Substitutions in a minibinder against thioredoxin

The binder covered the active-site face of a gammaproteobacterial thioredoxin. This surface comprises an exposed tryptophan beside the Cys-Ala-Pro-Cys motif, a short helix bearing a methionine, and loops that offer backbone groups for hydrogen bonding, with charged side chains around the rim. All structures and outcomes here were computed rather than measured, and experiments might show different effects.

Target sequence: MTSPGDPSAHLIDVDLDGFQHEVLDASEVRPVLVDFWADWCAPCHALAPHLGRVVADLDGRIRLAKIEVDEGENMKLAGQYKLRGFPTVILFYRGVELGRFSGARSRREILDWLRIHLPDDLAGLAVS

Starting binder, 89 residues: NREQRRLRRIARRSRRAIRRVLREWRRLKRRYGATPELRQPLLQAAVNAPAPVITYYGEVYDREDRELRRIYEESKREYFRAQREILYN

This is the structural model for those sequences.
Amino acid sequence: MTSPGDPSAHLIDVDLDGFQHEVLDASEVRPVLVDFWADWCAPCHALAPHLGRVVADLDGRIRLAKIEVDEGENMKLAGQYKLRGFPTVILFYRGVELGRFSGARSRREILDWLRIHLPDDLAGLAVS
Amino acid sequence: NREQRRLRRIARRSRRAIRRVLREWRRLKRRYGATPELRQPLLQAAVNAPAPVITYYGEVYDREDRELRRIYEESKREYFRAQREILYN
Repeated sequence: MTSPGDPSAHLIDVDLDGFQHEVLDASEVRPVLVDFWADWCAPCHALAPHLGRVVADLDGRIRLAKIEVDEGENMKLAGQYKLRGFPTVILFYRGVELGRFSGARSRREILDWLRIHLPDDLAGLAVS
Repeated sequence: NREQRRLRRIARRSRRAIRRVLREWRRLKRRYGATPELRQPLLQAAVNAPAPVITYYGEVYDREDRELRRIYEESKREYFRAQREILYN
């Protein structure tokens, strides 16, 4: 449970109905990482704590949206974004996909990846 | 129907891909032992093989089509089985 002054601005579970608001619209304000994962996917579970740690270390300046593909109608998003592997992480900023990666990665690898894919004026967020 | 037939075809292809990953895992394990360096890429290949099934099922998703769901759920059992073999054997 987050504190009253930090109402899950860092990490949120997102479904199909919330995707426009919580990912695309939200990405107008700050970058949003989307973690497409599945319960059956062991590397997805290995990735999750590293993504959480990266977002916490950035003090919410990047948002993490987690989308479980088997939940509700979320499979439609997997089809829309044509996922080719799991987990798949997609970076959105200002409603646009800036990049994606698949597979488990360490905290350092995620930060290095962010530095490459964020616009130059935001690349400083990913400084260790 | 056409969507069901296509999903079945994609699922068969995915199943063959998973079996190839498992054969490669067993071969490498026998030769080099079950090390993290060998396990990790095979595990990733095993979880990537379902992606075409998931993508197409998502594209044609229909809450009311029980046959599409059955095909997907049957394929999902293979995904769990393959991962467990690589993780625990």

The binder's second helix lay across target residues Trp40, Pro43, Met75 and Phe86. Its third helix also met the target's Trp40 and reached Asp70, while the loop between these helices rested on the target's Glu73 and Lys76. Each variant was made from, and compared with, the best design up to that point, called the parent.

1. Glycine 58, in the binder's second helix, was changed to glutamine. The glycine had only grazed the target's Met75, Lys76 and Gly79. Scoring the substitution suggested far poorer binding. No reliable complex was obtained, so the new contacts were unknown, but a helix lying this close to the target probably left no room for a glutamine side chain.

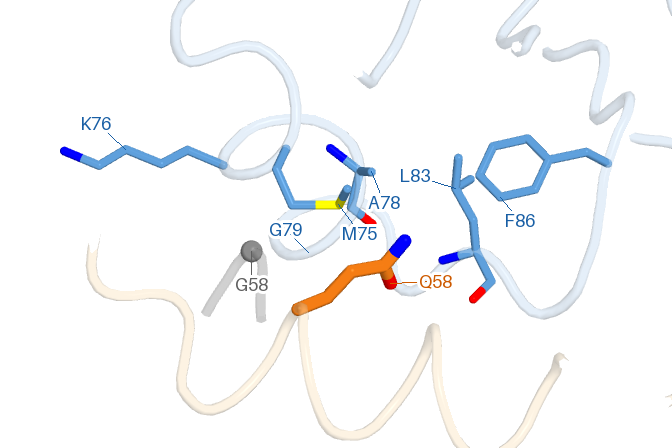
Glycine 58 to glutamine near target Met75, Lys76 and Gly79, with the old residue in gray, the new one in orange and the target's residues in blue. The close-ups each come from a single predicted structure, whose polar contacts are dashed; the discussion ignores those that don't recur across predictions.

2. Valine 47, which sat in the second helix against the target's Trp40 and Pro43, was changed to leucine. Set against the parent, the variant's predicted affinity came out far behind. The binder could not be placed with confidence. Leucine is also hydrophobic but reaches farther from the backbone, so the difficulty may have been one of shape.

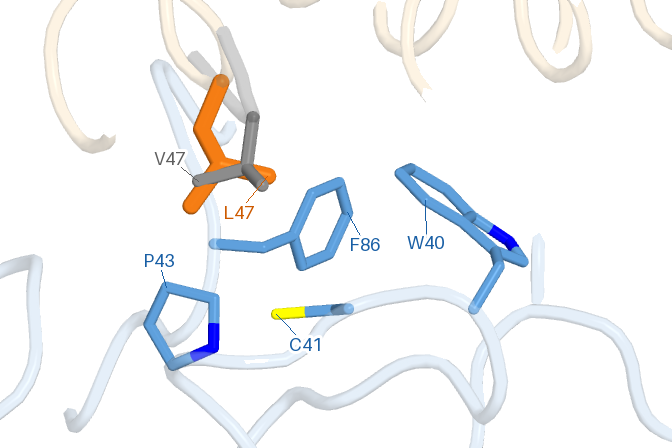
Valine 47 to leucine, with target Trp40, Cys41, Pro43 and Phe86.

3. Tyrosine 61, in the binder's loop, was changed to phenylalanine. It had rested on the target's Glu73 and Lys76. Bearing this substitution, the binder was predicted to bind far more strongly, and it became the parent. The ring kept both contacts and added the target's Met75. Elsewhere, binder Val47 gained target Phe86, and binder Gln83 lost target Cys41. Without a hydroxyl needing water or a polar partner, the ring could probably settle more readily against the methionine.

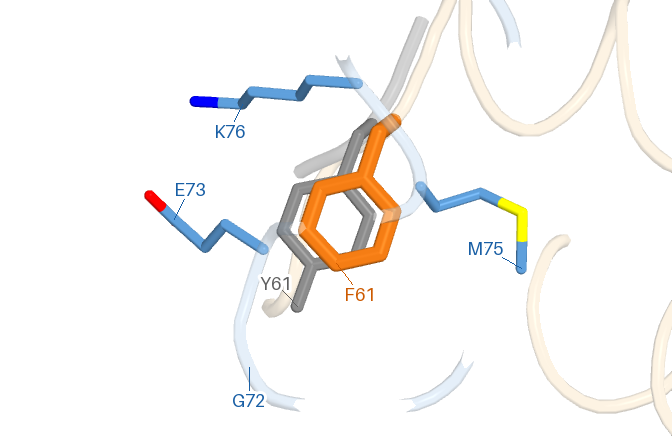
Tyrosine 61 to phenylalanine, with target Glu73, Met75 and Lys76.

4. Tyrosine 79, in the third helix, was changed to arginine. Its ring had lain against the target's Trp40. In silico, the substitution was expected to lower affinity sharply. There was no trustworthy model of the complex to inspect, though a flexible, charged side chain was plausibly a poor replacement for an aromatic ring beside the indole.

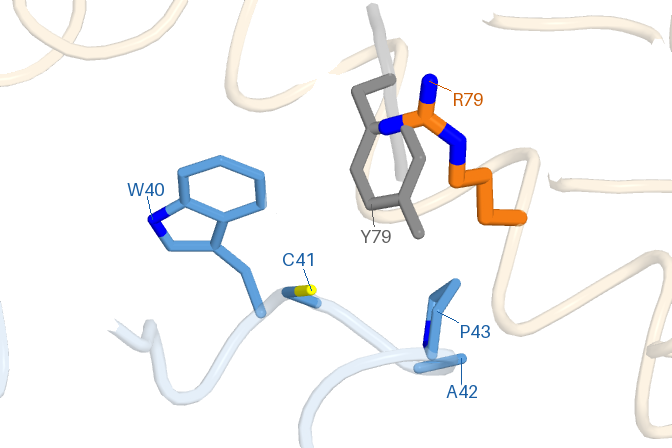
Tyrosine 79 to arginine, with the variant laid onto the parent's pose near target Trp40, Cys41, Ala42 and Pro43.

5. Threonine 55, in the second helix, was changed to tryptophan. It had touched the target's Lys82 and hydrogen-bonded to the backbone of target Leu83. Scoring suggested poorer binding. The indole spread over the target's Gly79, Lys82 and Arg84, but the hydrogen bond was gone, and the broader contact apparently did not make up for it.

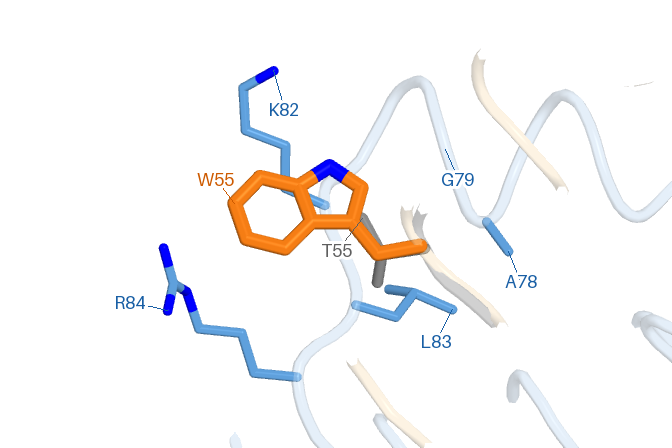
Threonine 55 to tryptophan, with target Gly79, Lys82, Leu83 and Arg84.

6. Phenylalanine 80, a third-helix contact of the target's Trp40, was changed to leucine. This variant's computed affinity came out ahead of the parent's, and Leu80 was carried forward with Phe61. Leucine still touched the target's Trp40, while binder Val47 ceased to. The contacts did not explain the gain, although a smaller side chain may have fitted more easily beside the indole.

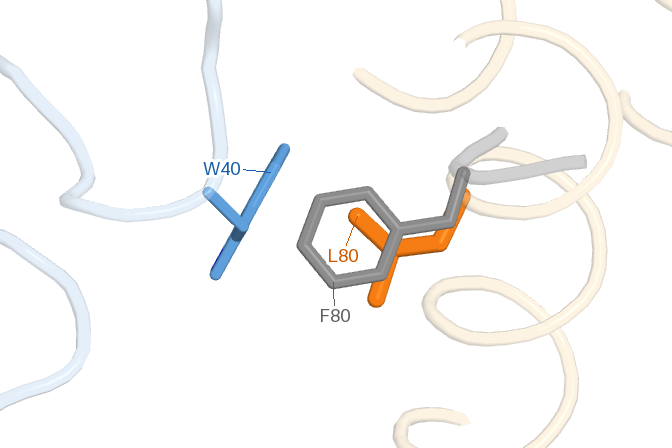
Phenylalanine 80 to leucine, beside target Trp40.

7. Valine 47 of the binder was changed to threonine. In the current parent, the valine touched the target's Cys41, Pro43 and Phe86. With threonine there, the binder was predicted to bind less strongly. The new residue kept Pro43 and Phe86 but lost Cys41, and binder Leu43 came against target Pro43. Threonine has nearly the shape of valine, so the likely cost was placing a hydroxyl on a nonpolar patch.

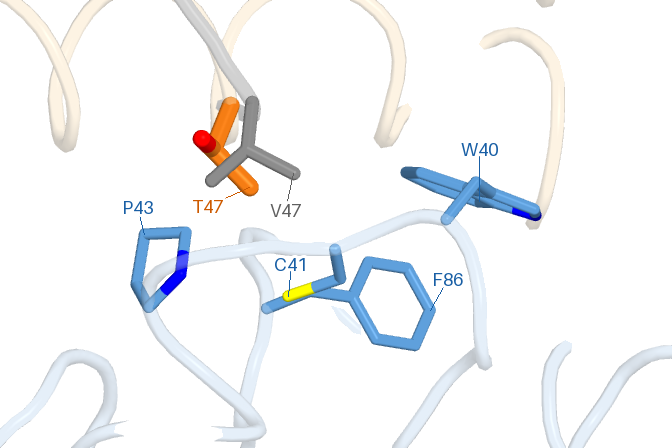
Valine 47 to threonine, with target Trp40, Cys41, Pro43 and Phe86.

8. Lysine 76 of the binder's third helix was changed to phenylalanine. It had lain along the target's Trp40 and formed a salt bridge with target Asp70. The calculation pointed to a large fall in affinity and gave no dependable binding arrangement. Lysine can offer a hydrocarbon stem to the indole and a positive tip to the carboxylate, and phenylalanine could presumably replace only the stem.

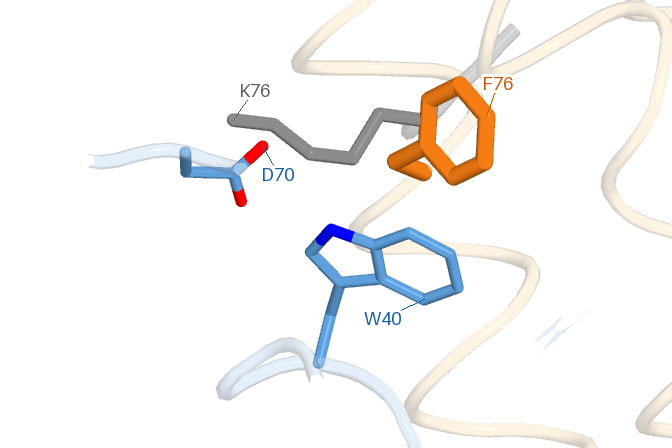
Binder lysine 76 to phenylalanine, with target Trp40 and Asp70.

9. Glutamine 83, in the third helix, was changed to arginine. It had hydrogen-bonded to the target backbone at Trp40 and Ala42 and also leaned on Ala42. Scoring suggested essentially unchanged binding, and the parent was kept. Arginine retained the bond to Trp40 and the contact with Ala42, while binder Leu80 lost target Trp40. Binder Tyr79 now bonded to the Ala42 backbone, which may have offset the bond given up at position 83.

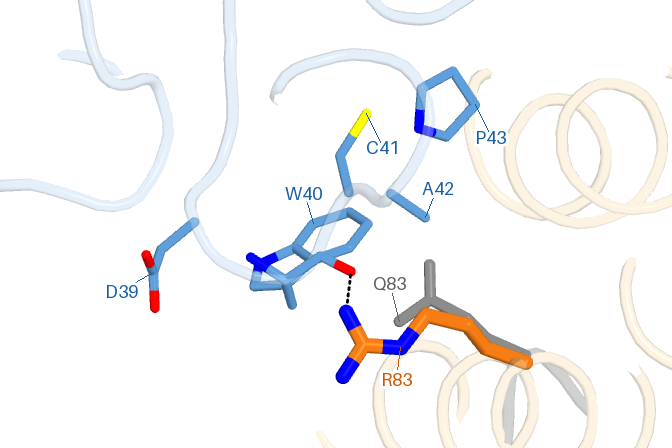
Glutamine 83 to arginine, with the target segment from Asp39 to Pro43.

10. Threonine 55 of the binder, which touched target Lys82 and bonded to the backbone of target Leu83, was changed to isoleucine. The variant's predicted affinity came out behind the parent's. Isoleucine met the target's Lys82, Leu83 and Arg84 without a hydrogen bond, and binder Ala51 lost target Phe86. Because isoleucine preserves threonine's branching, this result, like that for tryptophan, pointed to the hydroxyl as the useful feature.

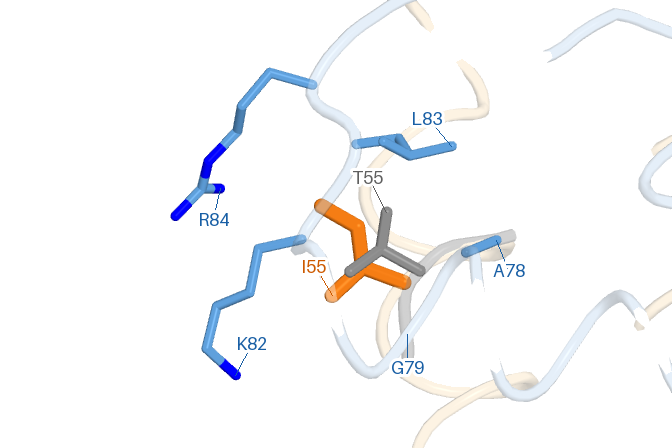
Threonine 55 to isoleucine, with target Lys82, Leu83 and Arg84.

11. Glycine 58 of the binder, in glancing contact with the target's Met75, Lys76 and Gly79, was changed to serine. Bearing serine, the binder was modelled as binding far less strongly. The new residue touched target Met75 and Ala78 and hydrogen-bonded to the Gly79 backbone, and binder Val47 regained target Trp40. However, binder Asn48 lost its bond to the target's Phe86 backbone, and binder Ala51 lost target Arg84. Even a small side chain seemed to disturb the seating of the helix.

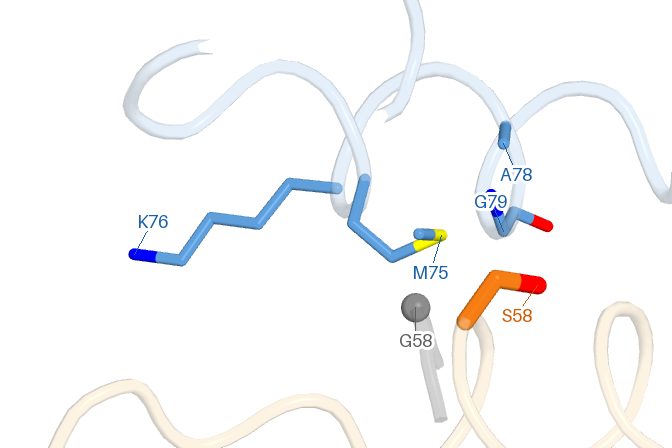
Glycine 58 to serine, with target Met75, Lys76, Ala78 and Gly79.

12. Glutamine 44, in the second helix, was changed to glutamate. It had touched the target's Pro43 and Gly103 and hydrogen-bonded to the target backbone at Phe86 and Ala104. In silico, the substitution was expected to lower affinity. Glutamate kept Pro43 and the bond to Ala104, but lost Gly103 and the bond to Phe86. An amide both donates and accepts hydrogen bonds, whereas a carboxylate only accepts, so the missing donor was a likely cause.

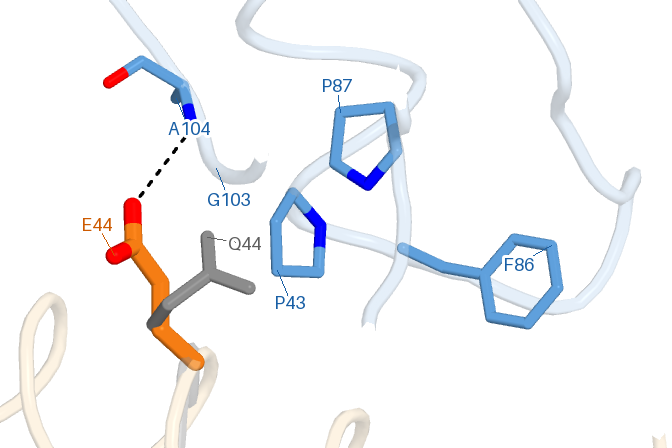
Glutamine 44 to glutamate, with target Pro43, Phe86, Gly103 and Ala104.

13. The same glutamine 44, bridging the target backbone at Phe86 and Ala104, was changed to methionine. Scoring this variant suggested poorer binding. Methionine preserved the contacts with target Pro43 and Gly103 but made neither hydrogen bond, and binder Ala51 lost target Phe86. Filling the space was apparently insufficient without the amide.

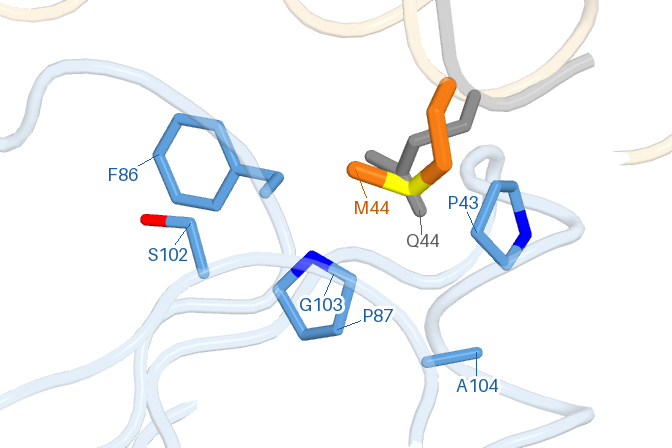
Glutamine 44 to methionine, with target Pro43, Phe86, Gly103 and Ala104.

14. Glutamine 83 of the binder, bonded to the target backbone at Trp40 and Ala42, was changed to phenylalanine. The computed affinity came out about even with that of the parent, which was retained. The ring lay on target Trp40 and made neither bond. Binder Gln44 lost target Gly103 and its bond to Ala104, binder Ile54 lost target Met75, and binder Val47 regained target Trp40. The added packing on the tryptophan may have balanced these losses.

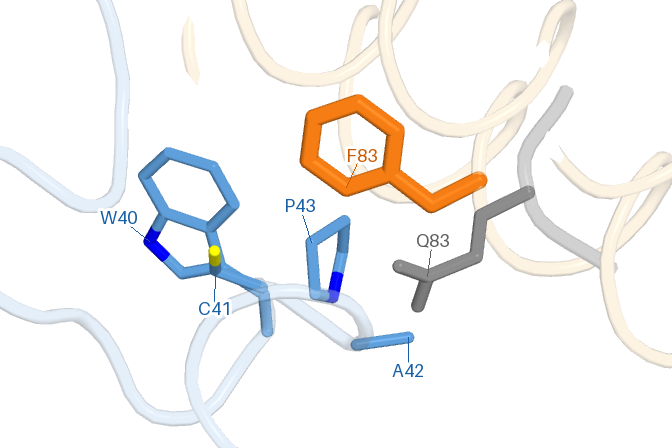
Glutamine 83 to phenylalanine, with target Trp40, Cys41, Ala42 and Pro43.

15. Tyrosine 72, in the third helix, was changed to lysine. It had hydrogen-bonded to the target's Asp70 and packed against both Asp70 and Met75. With this substitution, the binder was predicted to bind far less strongly. Lysine found no consistent partner, despite its potential to pair with aspartate. The binder shifted, its Gln44 losing target Gly103 and the Ala104 bond, and its Val47 losing target Cys41. The rigid ring and its hydroxyl had probably helped set the binder's position.

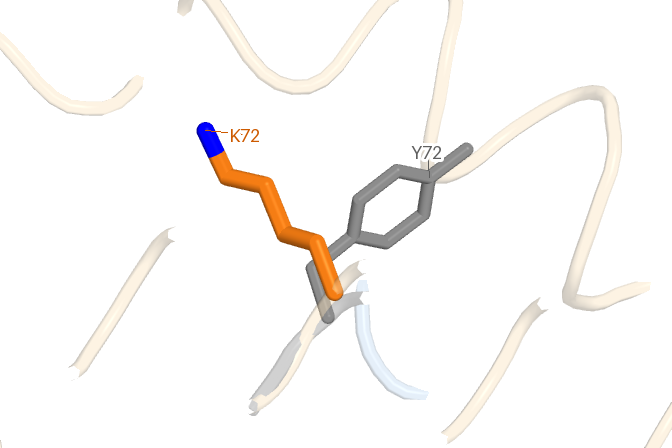
Tyrosine 72 to lysine, with the parent laid onto the variant's pose and no target residue near enough to be drawn.

16. Tyrosine 57, which rested on the target's Met75 from the second helix, was changed to glutamine. The calculation indicated a steep drop in affinity and left the binder's placement uncertain. Methionine packs well against aromatic rings, and a smaller, polar amide probably could not supply the same surface.

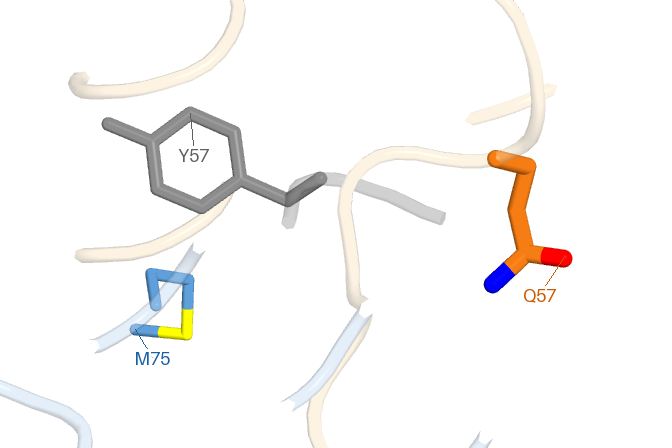
Tyrosine 57 to glutamine, with the variant laid onto the parent's pose beside target Met75.

17. Tyrosine 79 of the binder, lying against target Trp40, was changed to phenylalanine. Scoring suggested weaker binding. The ring no longer held a steady contact with the target. Binder residues Gln44, Ala51 and Gln83 lost their packing against target Gly103, Phe86 and Ala42, respectively, while binder Leu43 gained target Pro43. The hydroxyl may have helped orient the ring, although it showed no hydrogen bond to the target in the parent.

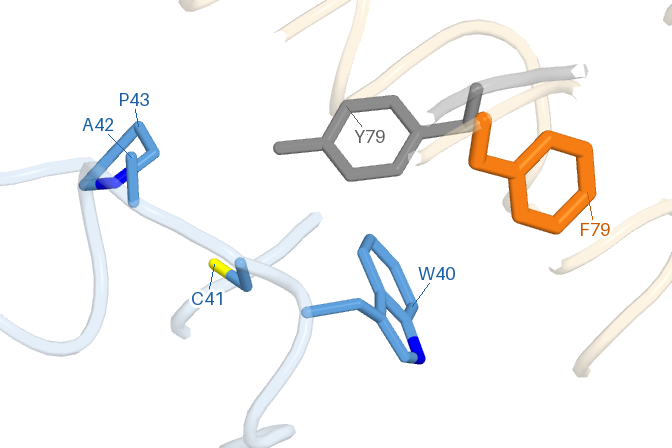
Tyrosine 79 to phenylalanine, with target Trp40, Cys41, Ala42 and Pro43.

18. Glycine 58 of the binder, which skimmed the target's Met75, Lys76 and Gly79, was changed to tryptophan. The variant's predicted affinity fell far behind the parent's. The indole reached target Met75, but binder Val47 lost target Phe86. As with serine, binder Asn48 lost its bond to the Phe86 backbone and binder Ala51 lost target Arg84. Such similar damage from very different side chains suggested that the helix needed empty space here.

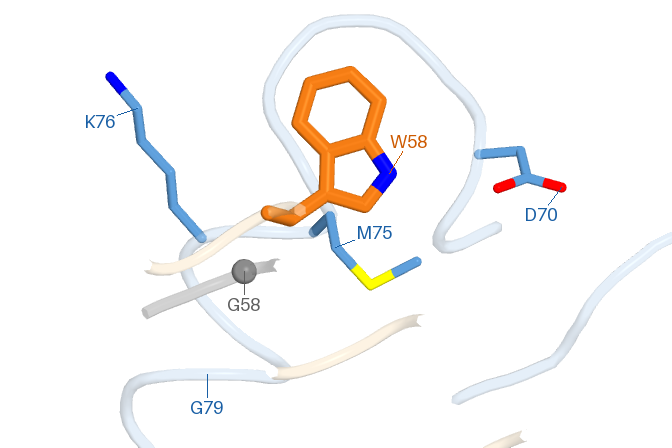
Glycine 58 to tryptophan, with target Asp70, Met75, Lys76 and Gly79.

19. Proline 50, in the second helix, was changed to phenylalanine. It had touched the target's Trp40 in the starting design but had no persistent target contact in the parent. Bearing phenylalanine, the binder was predicted to bind more strongly, and the substitution was kept. The ring packed against Trp40, although binder Gln44 lost target Gly103 and binder Val47 lost target Cys41 and Pro43. Covering more of the indole probably outweighed those losses, and removing a proline may also have steadied the helix.

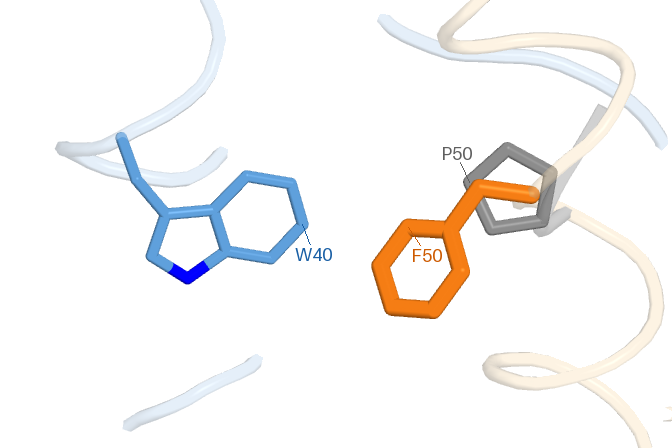
Proline 50 to phenylalanine, beside target Trp40.

The best design of the series combined tyrosine 61 to phenylalanine, phenylalanine 80 to leucine and proline 50 to phenylalanine. It was predicted to bind far better than the starting design, and its interface was modelled with confidence.

Final binder: NREQRRLRRIARRSRRAIRRVLREWRRLKRRYGATPELRQPLLQAAVNAFAPVITYYGEVFDREDRELRRIYEESKREYLRAQREILYN

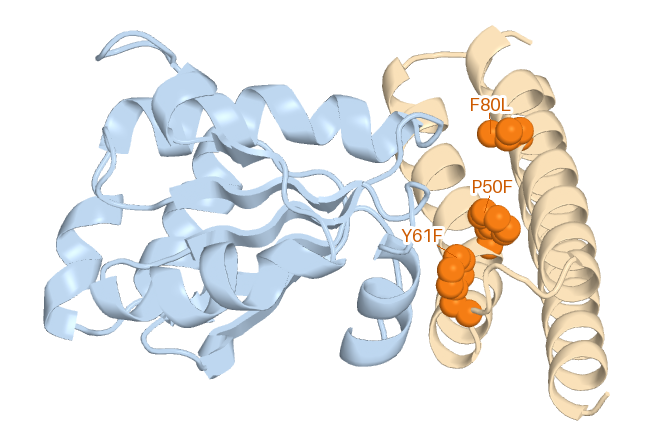
The whole final complex, with the target in pale blue, the binder in pale orange and the side chains that differ from the start as orange spheres.

On this target, the predictions favored nonpolar cover for two side chains, Trp40 and Met75. The binder surrounded the tryptophan with Phe50, Ile54, Lys76, Tyr79 and Leu80, and the methionine with Ile54, Tyr57, Phe61 and Tyr72. The preferred side chain depended on the site: phenylalanine over tyrosine at binder position 61 but the reverse at 79, and a ring at 50 and 57 but leucine at 80. At position 47, against the target's Phe86, valine was preferred to both a longer and a more polar residue.

Around this core, the predictions favored well-placed polar groups on the binder. These were an amide at 44 for the target backbone at Phe86 and Ala104, a threonine at 55 for the backbone of target Leu83, and a tyrosine at 72 and a lysine at 76 for target Asp70. Binder position 83 was more tolerant, accepting arginine or phenylalanine with little predicted change. The predictions argued against trading the polar groups at 44, 55 or 76 for hydrophobic bulk, and against replacing the tyrosines at 57, 72 or 79 with flexible polar residues. They also strongly favored keeping glycine at 58, where the binder's helix passed close to the target's and every side chain tried carried a large computed cost.